# A three-helix minibinder on the helical face of a yeast Nudix domain

## The covered surface

What does the binder sit on? It covers a mixed surface: oily and aromatic side chains on the target's helices, a proline-containing loop beside them, and lysines and acids around the rim. The target is a Nudix hydrolase domain-containing protein from Hanseniaspora, and the binder is a 65-residue chain of three helices. Everything below is computed, not measured: the structures are modelled, and the rankings are a model's judgement of each interface.

Target sequence: MSTYTSKGAPEDSKIISTSDDQPLSSYNWITLQKVNYKDPSGTVRDYEKVTRKTTAKGTGVDAVIILPLLKSPNLPTKLLLQKQFRPPLGKVSIEFPAGLIDDSDATILDAAKRELKEETGYSITKVLRESPPIFADPGMTDASYVVITCIIDLSLKENQNVVPELEDSEFIDLFEVELAELEDKVKQLTKKGYAIDGRVAGLIDGFIVNQQMMMDWKCD

Starting design: GKYNPDNLADIFFEVAVLREAKQMHAEGKTAEEIKKMILEMQDRFGLPDPDLYQLFLNYMESKGM

Co-folded model of the target and the binder:
């Protein structure tokens, strides 16, 4: 197992202050826009949205999310998750490894390989799925992402004794959990005050639905 | 269907069986009852090759059970 905490615990992060409205020119990473649109009744309406300034030009997608399935011989499949302080929440969040796609990435998969290696030290063994573009919070923002579901074979030397290459501003703790334990683990983390990413919760819901359908399946 | 651990559908099947076995264990079901459920699911879905009961035992051992 590779758990790495190089620079300090995400839980030690603190909000110092939050400032009221600032001029839009003072924001480095995001901007605000108003969208004027006509609804099905013919009523013209305004809608406010947040937009990233940094979307990579070649892909049109803001970020890649990596759903990393850890495989070891004769052991149940595990999922690699991360803890990261999220200033907008003022809490440590439980998430899949993720990162912004930049102009140096030729493809979304190249971004996933780079981000996984930087954040975890792991190399992808096999890609199982690349999702279409998915939208993070379409009621507020046009931010988009793609999910790369992949196998990390822990028996391979390249995935042993791994060392992340985190950027100066990144404080990420990794942990792994058996997929069958994911729901219980998330319940425990919620009780401890961690925020749970909606995509992690969605995976749990998928496991629950699948289990129920398979157990109720009638073959005759 | 031959079991392929690199296949998402087969991974989801593994998870469904292990979640069910875990629930049965917590409800006090016997090892025989759990094994019977696992073998029936493997037969029903055409996945006889992986020993999912042994995988469940390995999982339980890893949890100190």
């Amino acid at each position: 197992m590779s758990t790495y905490t190089s620079k300090g615990a995400p839980e030690d992060s603190k909000i110092i202050s939050t400032s009221d409205d600032q001029p839009l020119s003072s924001y480095n990473w995001i901007t605000l826009q108003k969208v004027n649109y006509k609804d099905p009744s013919g009523t013209v309406r305004d809608y406010e949205k947040v937009t990233r300034k940094t979307t990579a030009k070649g892909t049109g997608v803001d970020a890649v999310i990596i759903l990393p399935l850890l495989k070891s011989p004769n052991l149940p499949t595990k999922l690699l998750l991360q803890k990261q302080f999220r200033p907008p929440l003022g809490k440590v969040s439980i998430e899949f490894p993720a990162g912004l796609i930049d102009d140096s990435d030729a493809t979304i998969l190249d971004a996933a390989k780079r981000e996984l290696k930087e954040e975890t030290g792991y190399s992808i063994t096999k890609v199982l799925r690349e999702s279409p573009p998915i939208f993070a919070d379409p009621g507020m923002t046009d931010a988009s992402y793609v999910v790369i579901t992949c196998i990390i074979d822990l028996s391979l030397k390249e995935n042993q004794n791994v060392v992340p290459e985190l950027e100066d501003s990144e404080f990420i703790d990794l942990f792994e959990v058996e997929l069958a334990e994911l729901e219980d683990k998330v319940k425990q983390l919620t009780k401890k005050g961690y925020a749970i990413d909606g995509r992690v919760a969605g995976l749990i819901d998928g496991f629950i639905v699948n289990q129920q359908m398979m157990m109720d399946w009638k073959c005759d | 269907g031959k079991y392929n651990p690199d296949n998402l559908a087969d991974i989801f099947f593994e998870v469904a069986v292990l979640r069910e076995a875990k629930q049965m264990h917590a409800e006090g079901k016997t090892a025989e009852e759990i094994k019977k459920m696992i073998l029936e699911m493997q037969d029903r879905f055409g996945l006889p090759d992986p020993d999912l009961y042994q995988l469940f035992l390995n999982y339980m051992e890893s949890k100190g059970m």

How does the starting design meet this surface? In the model, binder helix 1 runs across the middle. Its Phe12 and Val15 pack on target Phe207, its Phe13 on target Met214, and its Glu14 pairs with target Lys71. Its Arg19 and Lys22 face target acids Glu183, Glu181 and Asp184. Helix 2 brings Met41, Arg44 and Phe45 to target residues Met214 to Cys219. Helix 3 sets Leu55 and Tyr59 against target Pro76. In the loop before helix 1, Asp6 pairs with target Lys126.

## Helix 1, its leading loop and the helix 2 edge

What happens when the loop acid and a polar residue of helix 1 both become hydrophobic, in the mutant D6F/E20A?

Result: The D6F/E20A mutant is predicted to be neutral, so the starting design remains the incumbent. Asp6 had a salt bridge with target Lys126; Phe6 packs on target Lys71 and Ile151 instead, and its backbone hydrogen-bonds to Lys126. Ala20 keeps the packing on target Met215 but loses Glu20's hydrogen bond to Gln211. Perhaps the new hydrophobic contact offsets the lost charge pair.

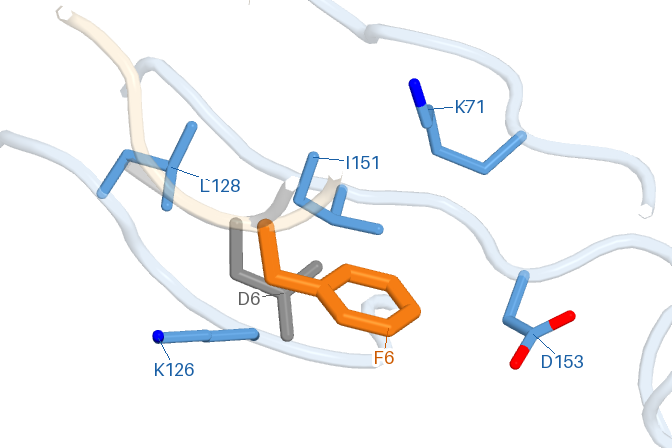
Close-up of D6F, with the old side chain gray, the new one orange, and target residues including Lys71, Lys126 and Ile151 blue. Throughout, dashed lines are the polar contacts of just the one model drawn; the discussion ignores those that don't recur across predictions.

Can helix 1 take a tyrosine at position 12 while helix 2 swaps an arginine for an aromatic ring, as in F12Y/R44F?

Result: F12Y/R44F is predicted to boost binding, and it becomes the incumbent. Tyr12 keeps every contact of Phe12: packing on target Phe207 and Asn210, and a backbone hydrogen bond to Asn210. Arg44 had hydrogen-bonded to the backbone of target Trp217; Phe44 packs on Trp217 and Lys218. Nearby, Glu40 gains a salt bridge with Lys218. An aromatic side chain plausibly suits Trp217, but the two replacements are not separated here.

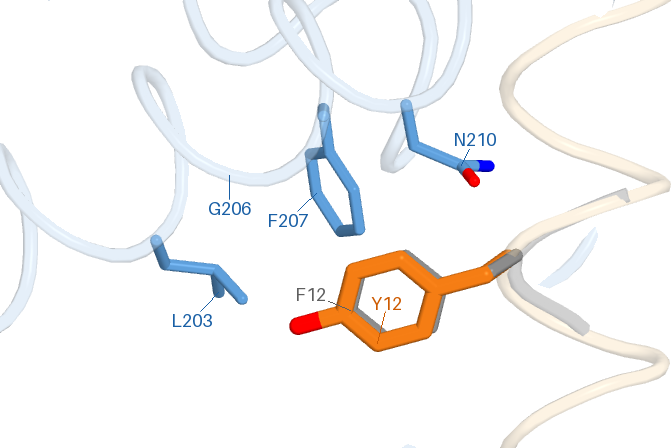
Close-up of F12Y with target residues Leu203, Gly206, Phe207 and Asn210.

On helix 2, what if position 41 turns polar and position 44 returns to arginine, giving M41Q/F44R?

Result: The model sees no real difference, and the incumbent stays. Gln41 still packs on target Met214 and Met215, though no longer on Lys218. Arg44 trades its packing on Trp217 and Lys218 for a hydrogen bond to the backbone of Met214. The Glu40 salt bridge with Lys218 also disappears. A gain from one replacement may be hiding a loss from the other; the contacts cannot say.

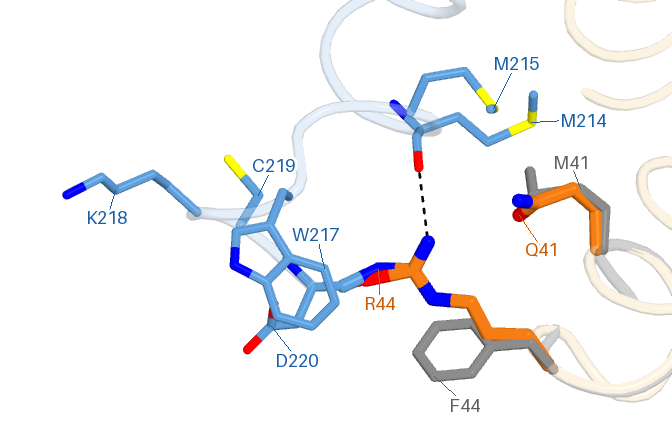
Close-up of F44R and M41Q with target residues including Met214, Met215, Trp217 and Lys218.

Next on helix 1: does a small hydroxyl at position 16, together with an uncharged side chain at position 19, help in A16S/R19L?

Result: This mutant ranks lower than the incumbent, which is kept. Ser16 gains hydrogen bonds to target Asn210 and to the backbone of Gln211. Leu19 packs on Ala180, Phe207 and Gln211, but Arg19's salt bridge with target Glu183 and hydrogen bond to Gln211 are gone. So is Tyr12's backbone hydrogen bond to Asn210. A likely factor is that leucine has no charge to offer Glu183.

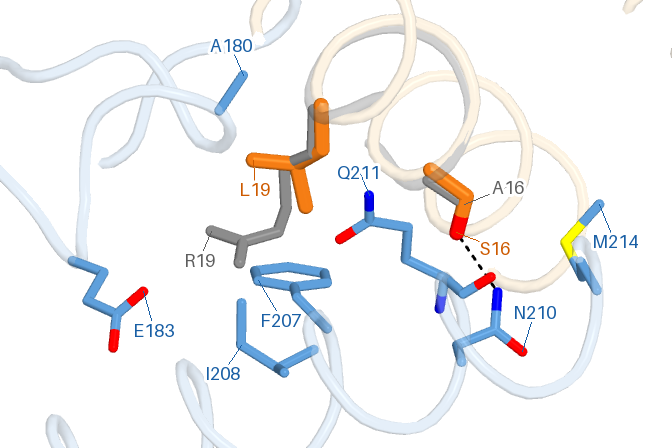
Close-up of R19L and A16S with target residues including Ala180, Glu183, Asn210 and Gln211.

Glu14 lies on helix 1 near a target lysine and threonine, and Glu40 on helix 2 near Lys218. What do isoleucine and histidine do there, in E14I/E40H?

Result: E14I/E40H is less likely to bind, by the model, and the incumbent stands. Glu14 held a salt bridge with target Lys71 and hydrogen bonds to the side chain and backbone of Thr77; Ile14 makes no lasting contact. His40 loses the salt bridge with Lys218 but hydrogen-bonds to its backbone. Isoleucine cannot pair with a lysine, which probably contributes to the drop.

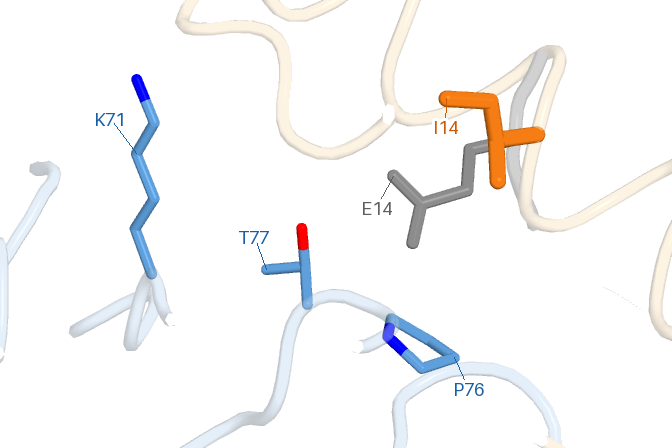
Close-up of E14I with target residues Lys71, Pro76 and Thr77.

What if Asp10, a helix 1 residue pointing away from the target, becomes glutamine while Phe44 on helix 2 becomes arginine, in D10Q/F44R?

Result: The predicted effect is close to nil, so the incumbent is unchanged. Position 10 meets no target residue before or after. Arg44 makes only marginal contact with target Met214, Met215 and Trp217, where Phe44 had packed on Trp217 and Lys218. The Glu40 salt bridge with Lys218 is lost too. Why these losses cost so little is not clear from the contacts.

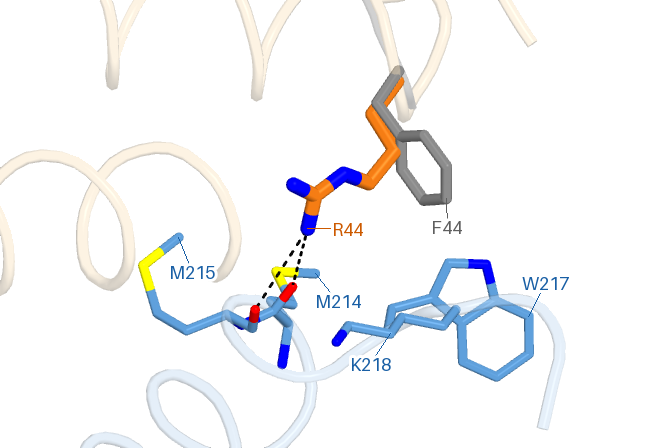
Close-up of F44R with target residues Met214, Met215, Trp217 and Lys218.

And if helix 2 receives Gln41 with Phe44 left in place, while the loop after it exchanges a proline for asparagine, in M41Q/P48N?

Result: M41Q/P48N ranks far higher and becomes the incumbent. Gln41 packs on target Met215 and Lys218, giving up Met214. Position 48 touches nothing in either version. Elsewhere, Tyr3 gains a hydrogen bond to target Lys71, Asp6 a salt bridge with Lys126, and Ala16 packing on Met214. A polar side chain may suit the spot beside Lys218, but the contacts do not fully account for so large a gain, nor divide it between the replacements.

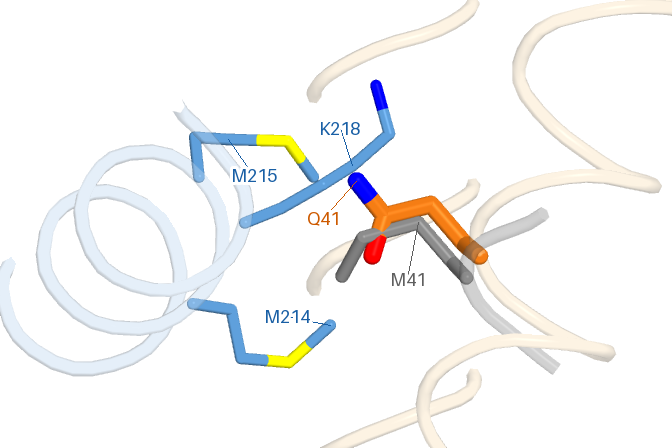
Close-up of M41Q with target residues Met214, Met215 and Lys218.

## Helix 1 beside helix 3 and the proline loop

How do a large ring at position 16 of helix 1 and a small polar residue at position 55 of helix 3 fare, in A16F/L55S?

Result: A16F/L55S is predicted to be strongly deleterious, and the incumbent remains. Phe16 touches the same target residues as Ala16, Gln211 and Met214. Around it, however, Tyr12 loses its backbone hydrogen bond to Asn210 and Phe13 its packing on Met214. Ser55 keeps target Asn74 and Leu75 but loses Pro76. The bulk of Phe16 may disturb its neighbours, although L55S could share the blame.

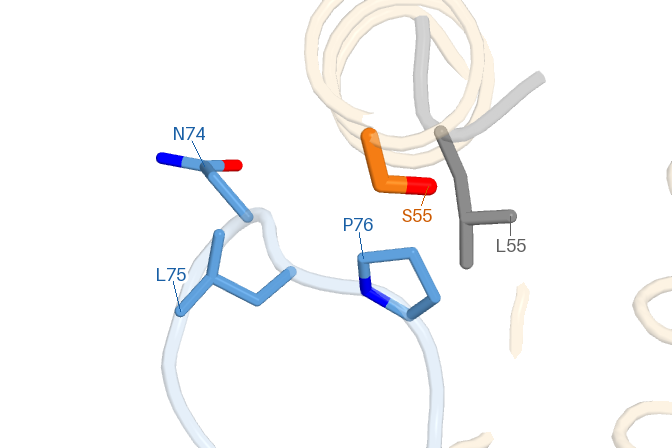
Close-up of L55S with target residues Asn74, Leu75 and Pro76.

What if Tyr12 goes back to phenylalanine and Leu18, also on helix 1, becomes lysine, in Y12F/L18K?

Result: Binding is predicted to diminish, and the incumbent is retained. Phe12 reproduces all of Tyr12's contacts. Lys18 keeps target Ala180 but not Pro76, and Glu14 loses both its salt bridge with Lys71 and its hydrogen bond to the backbone of Thr77. A charged lysine is probably a poor stand-in for leucine against Pro76, though the hydroxyl lost at position 12 cannot be excluded.

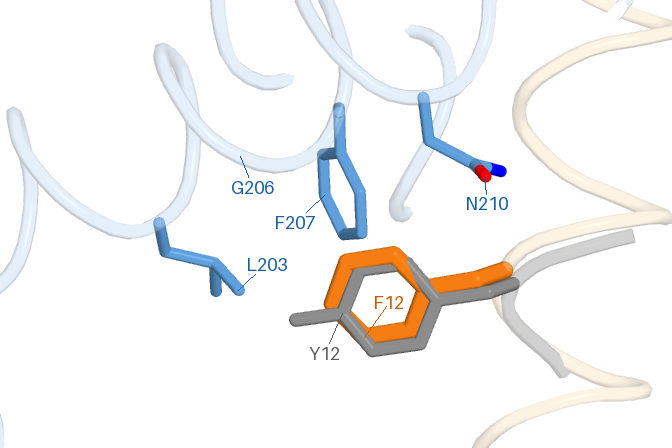
Close-up of Y12F with target residues Leu203, Gly206, Phe207 and Asn210.

Two acids face target lysines: Asp6 in the leading loop and, more loosely, Glu40 on helix 2. What if they become glutamine and lysine, in D6Q/E40K?

Result: D6Q/E40K ranks much lower, so nothing is carried forward. Gln6 packs on target Ile151 and hydrogen-bonds to Asp153, and its backbone bonds to Lys126, but the salt bridge with Lys126 is lost. Lys40 packs on Lys218 and makes a backbone hydrogen bond to it. Removing negative charge near two target lysines is a plausible cause, with neither replacement singled out.

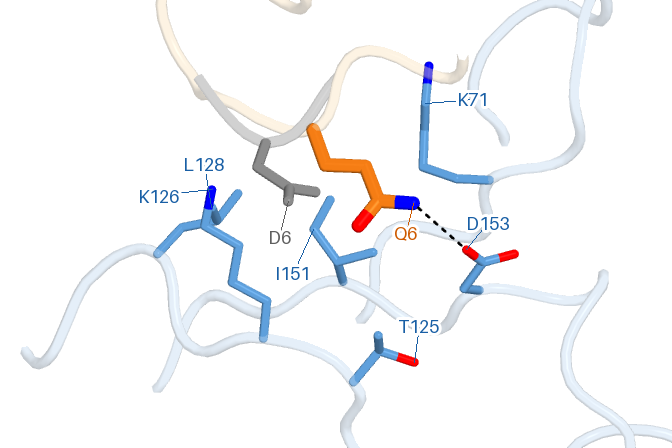
Close-up of D6Q with target residues including Lys71, Lys126, Ile151 and Asp153.

Does a lysine serve at position 59 of helix 3, opposite target acids, when Pro5 in the leading loop also becomes leucine, in P5L/Y59K?

Result: The predicted effect is strongly negative, and the incumbent holds. Lys59 forms salt bridges with target Glu178 and Glu181, replacing Tyr59's packing on Pro76 and Glu178 and its hydrogen bond to Glu181. Leu5 loses the slight contact Pro5 had with Lys71 and Ile151. The added charge pairs may not make up for the missing aromatic ring, but P5L clouds the reading.

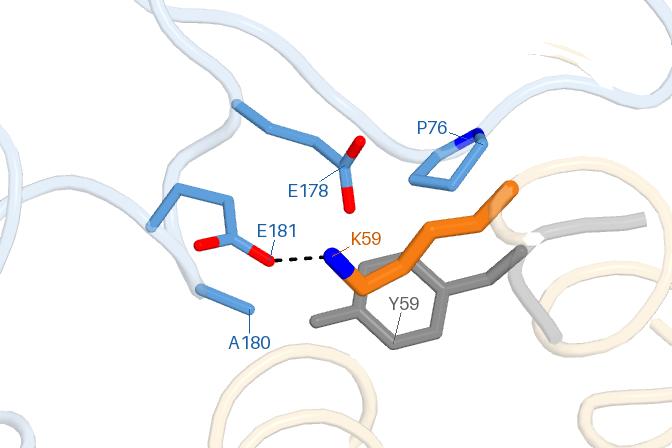
Close-up of Y59K with target residues Pro76, Glu178, Ala180 and Glu181.

What about a longer acid at position 6 and a new acid at position 58 of helix 3, in D6E/N58D?

Result: D6E/N58D is predicted to be neutral, leaving the incumbent in place. Glu6 keeps the packing and salt bridge with target Lys126 and adds packing on Ile151. Asp58 loses Asn58's hydrogen bond to the backbone of Asn74, and Tyr59 no longer packs on Pro76 or Glu178. Keeping the negative charge at position 6 probably explains why that end is undisturbed.

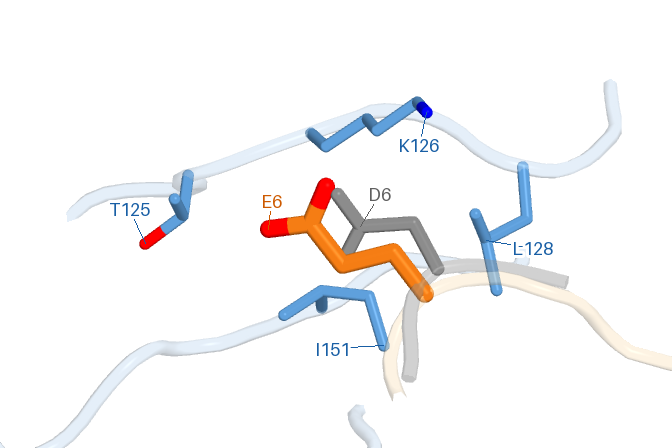
Close-up of D6E with target residues Thr125, Lys126, Leu128 and Ile151.

## The centre of helix 1

Can the middle of helix 1 accept a lysine for Phe13 and a histidine for Arg19, in F13K/R19H?

Result: This mutant is predicted to bind less well, and the incumbent stays. Phe13 packed on target Met214, which Lys13 only grazes. His19 packs on Ala180, Phe207 and Gln211 and hydrogen-bonds to the backbone of Ala180, but Arg19's salt bridge with Glu183 is gone. A charged lysine is an unlikely match for oily Met214, though either replacement could be responsible.

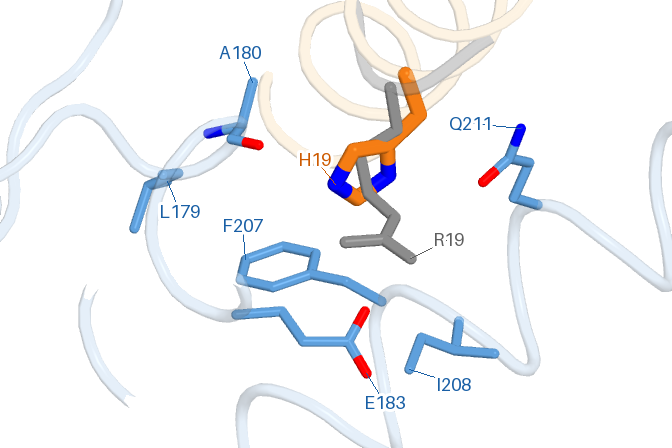
Close-up of R19H with target residues including Ala180, Glu183, Phe207 and Gln211.

Is a shorter acid enough at position 14, when position 6 also takes glutamate, in D6E/E14D?

Result: D6E/E14D is much less likely to bind, by the model, and is not kept. Glu6 preserves Asp6's contacts with target Lys126. Asp14 keeps both hydrogen bonds to Thr77 and packs on Pro76, Thr77 and Leu179, yet loses the salt bridge with Lys71. Since D6E was neutral alongside N58D, suspicion falls on Asp14, perhaps because its shorter side chain falls short of Lys71.

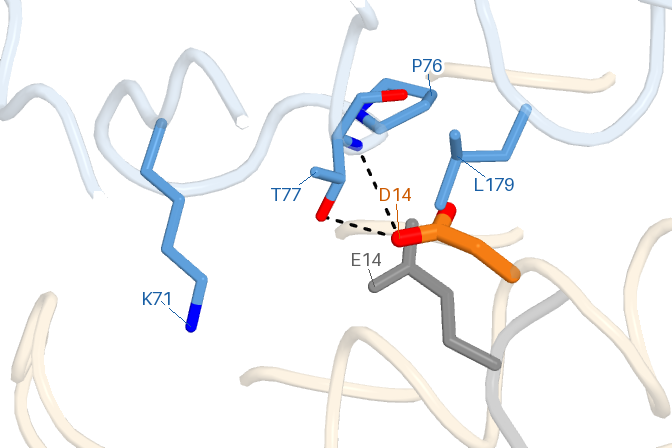
Close-up of E14D with target residues Lys71, Pro76, Thr77 and Leu179.

What does an acid do at position 16, with Glu40 on helix 2 shortened to aspartate, in A16D/E40D?

Result: A large loss of binding is predicted, and the incumbent is unchanged. Asp16 still packs on target Gln211 but loses Met214. Tyr12's backbone hydrogen bond to Asn210 and Phe13's packing on Met214 vanish too. Asp40 makes no contact, where Glu40 made very little. Negative charge probably sits badly beside Met214.

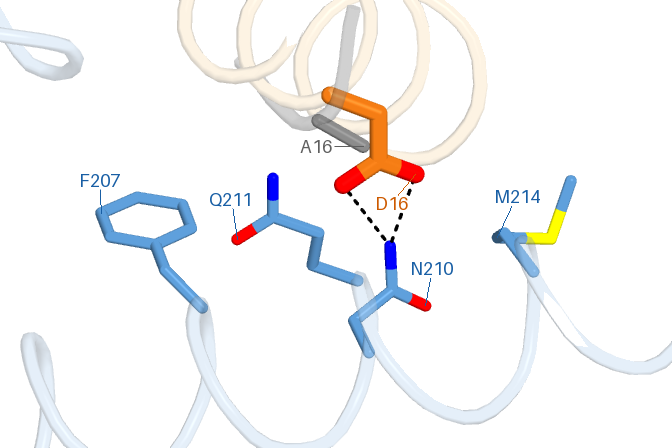
Close-up of A16D with target residues Phe207, Asn210, Gln211 and Met214.

If the side chains stay hydrophobic but change size and shape, how does A16I/L18F do?

Result: A16I/L18F ranks far below the incumbent, which is kept. Ile16 packs on target Gln211 and Met214, just as Ala16 does. Phe18 loses Pro76 and only skims Ala180, while Tyr12 loses its packing on Phe207 and its backbone hydrogen bond to Asn210. The extra bulk at position 16 may crowd this stretch, with L18F a possible partner in the loss.

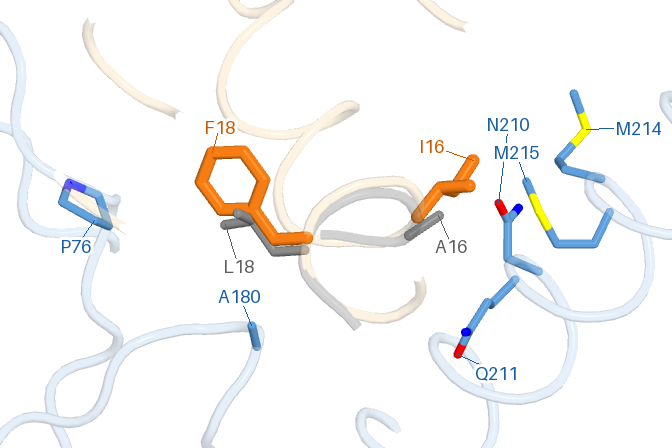
Close-up of A16I and L18F with target residues including Pro76, Ala180, Gln211 and Met214.

## Where helices 1 and 2 meet the aromatic patch

What if helix 2 regains both Met41 and Arg44, in Q41M/F44R?

Result: Q41M/F44R is predicted to be strongly deleterious, so Gln41 and Phe44 stay. Met41 packs on target Met214 and Met215 but leaves Lys218. Arg44 hydrogen-bonds to the backbone of Met214 and Trp217 and packs on Cys219, losing Lys218. Farther off, Asp6 loses its salt bridge with Lys126. Arg44 was neutral in two earlier mutants, so the loss of polar Gln41 may weigh more here, though this remains unproven.

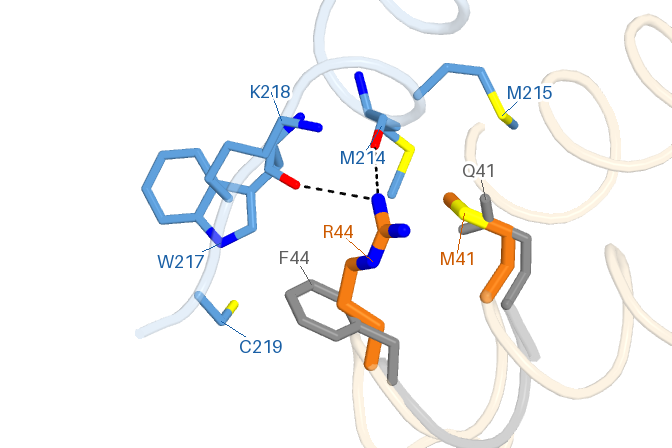
Close-up of Q41M and F44R with target residues including Met214, Met215, Trp217 and Lys218.

Finally, can position 12 carry an acid while position 41 becomes aromatic, in Y12E/Q41Y?

Result: Y12E/Q41Y ranks far lower, and the incumbent survives. The model does not settle on a reliable placement for this mutant, so its new contacts cannot be read. What is at stake is Tyr12's packing on target Phe207 and Asn210, and Gln41's on Met215 and Lys218. An acid facing aromatic Phe207 is a reasonable suspect, but Q41Y may also contribute.

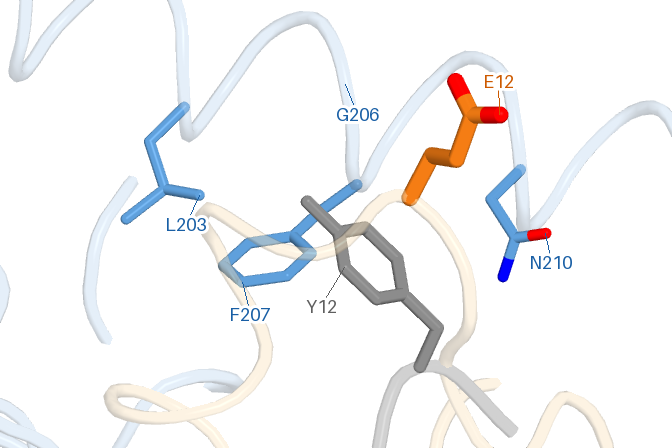
Close-up of Y12E, laid onto the earlier design's pose, with target residues Leu203, Gly206, Phe207 and Asn210.

Which design comes out on top? It is the M41Q/P48N mutant, which differs from the start by F12Y, R44F, M41Q and P48N. It is predicted to bind far better than the starting design, and its modelled interface is confident.

Final design: GKYNPDNLADIYFEVAVLREAKQMHAEGKTAEEIKKMILEQQDFFGLNDPDLYQLFLNYMESKGM

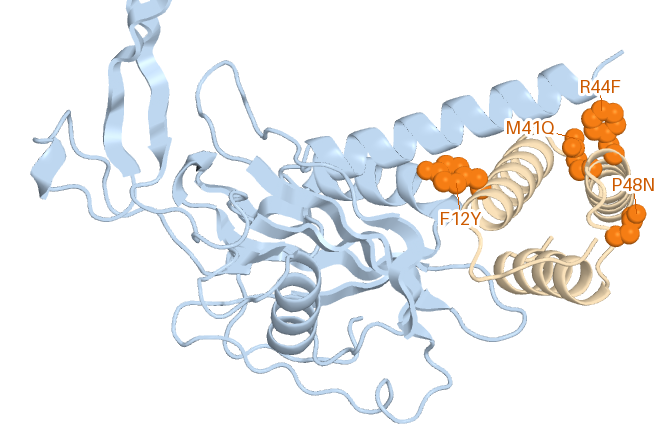
The whole final complex, target pale blue and binder pale orange, with the side chains that differ from the start as orange spheres.

## What this target wants from a binder

Which positions carry the interface? The predictions favor an aromatic residue at position 12, against target Phe207. Tyrosine and phenylalanine make the same contacts there, and the choice between them is unsettled. They also favor phenylalanine at 13, facing Met214, and leucine at 18, near Pro76. Position 16 appears to want a small side chain: serine, aspartate, isoleucine and phenylalanine all rank lower than alanine, though each came with a second replacement.

Where does charge matter? Glutamate at 14 looks valuable, since both replacements lose the salt bridge with target Lys71 and rank lower. Arginine at 19, paired with Glu183, is favored over leucine and histidine, again with partners involved. Position 6 is more forgiving: glutamate and even phenylalanine appear in neutral mutants, while glutamine appears in a poor one.

What of the other helices? On helix 2, glutamine at 41 is the better-supported choice, while phenylalanine or arginine at 44 seems to depend on its surroundings. On helix 3, leucine at 55 and tyrosine at 59 are sensible to keep, on thinner evidence.

What is best avoided? The predictions speak against bulk or negative charge at 16, an acid at 12, and any change at 14 that gives up Lys71. Because every mutant carried two replacements, these are leanings to test singly, not settled rules.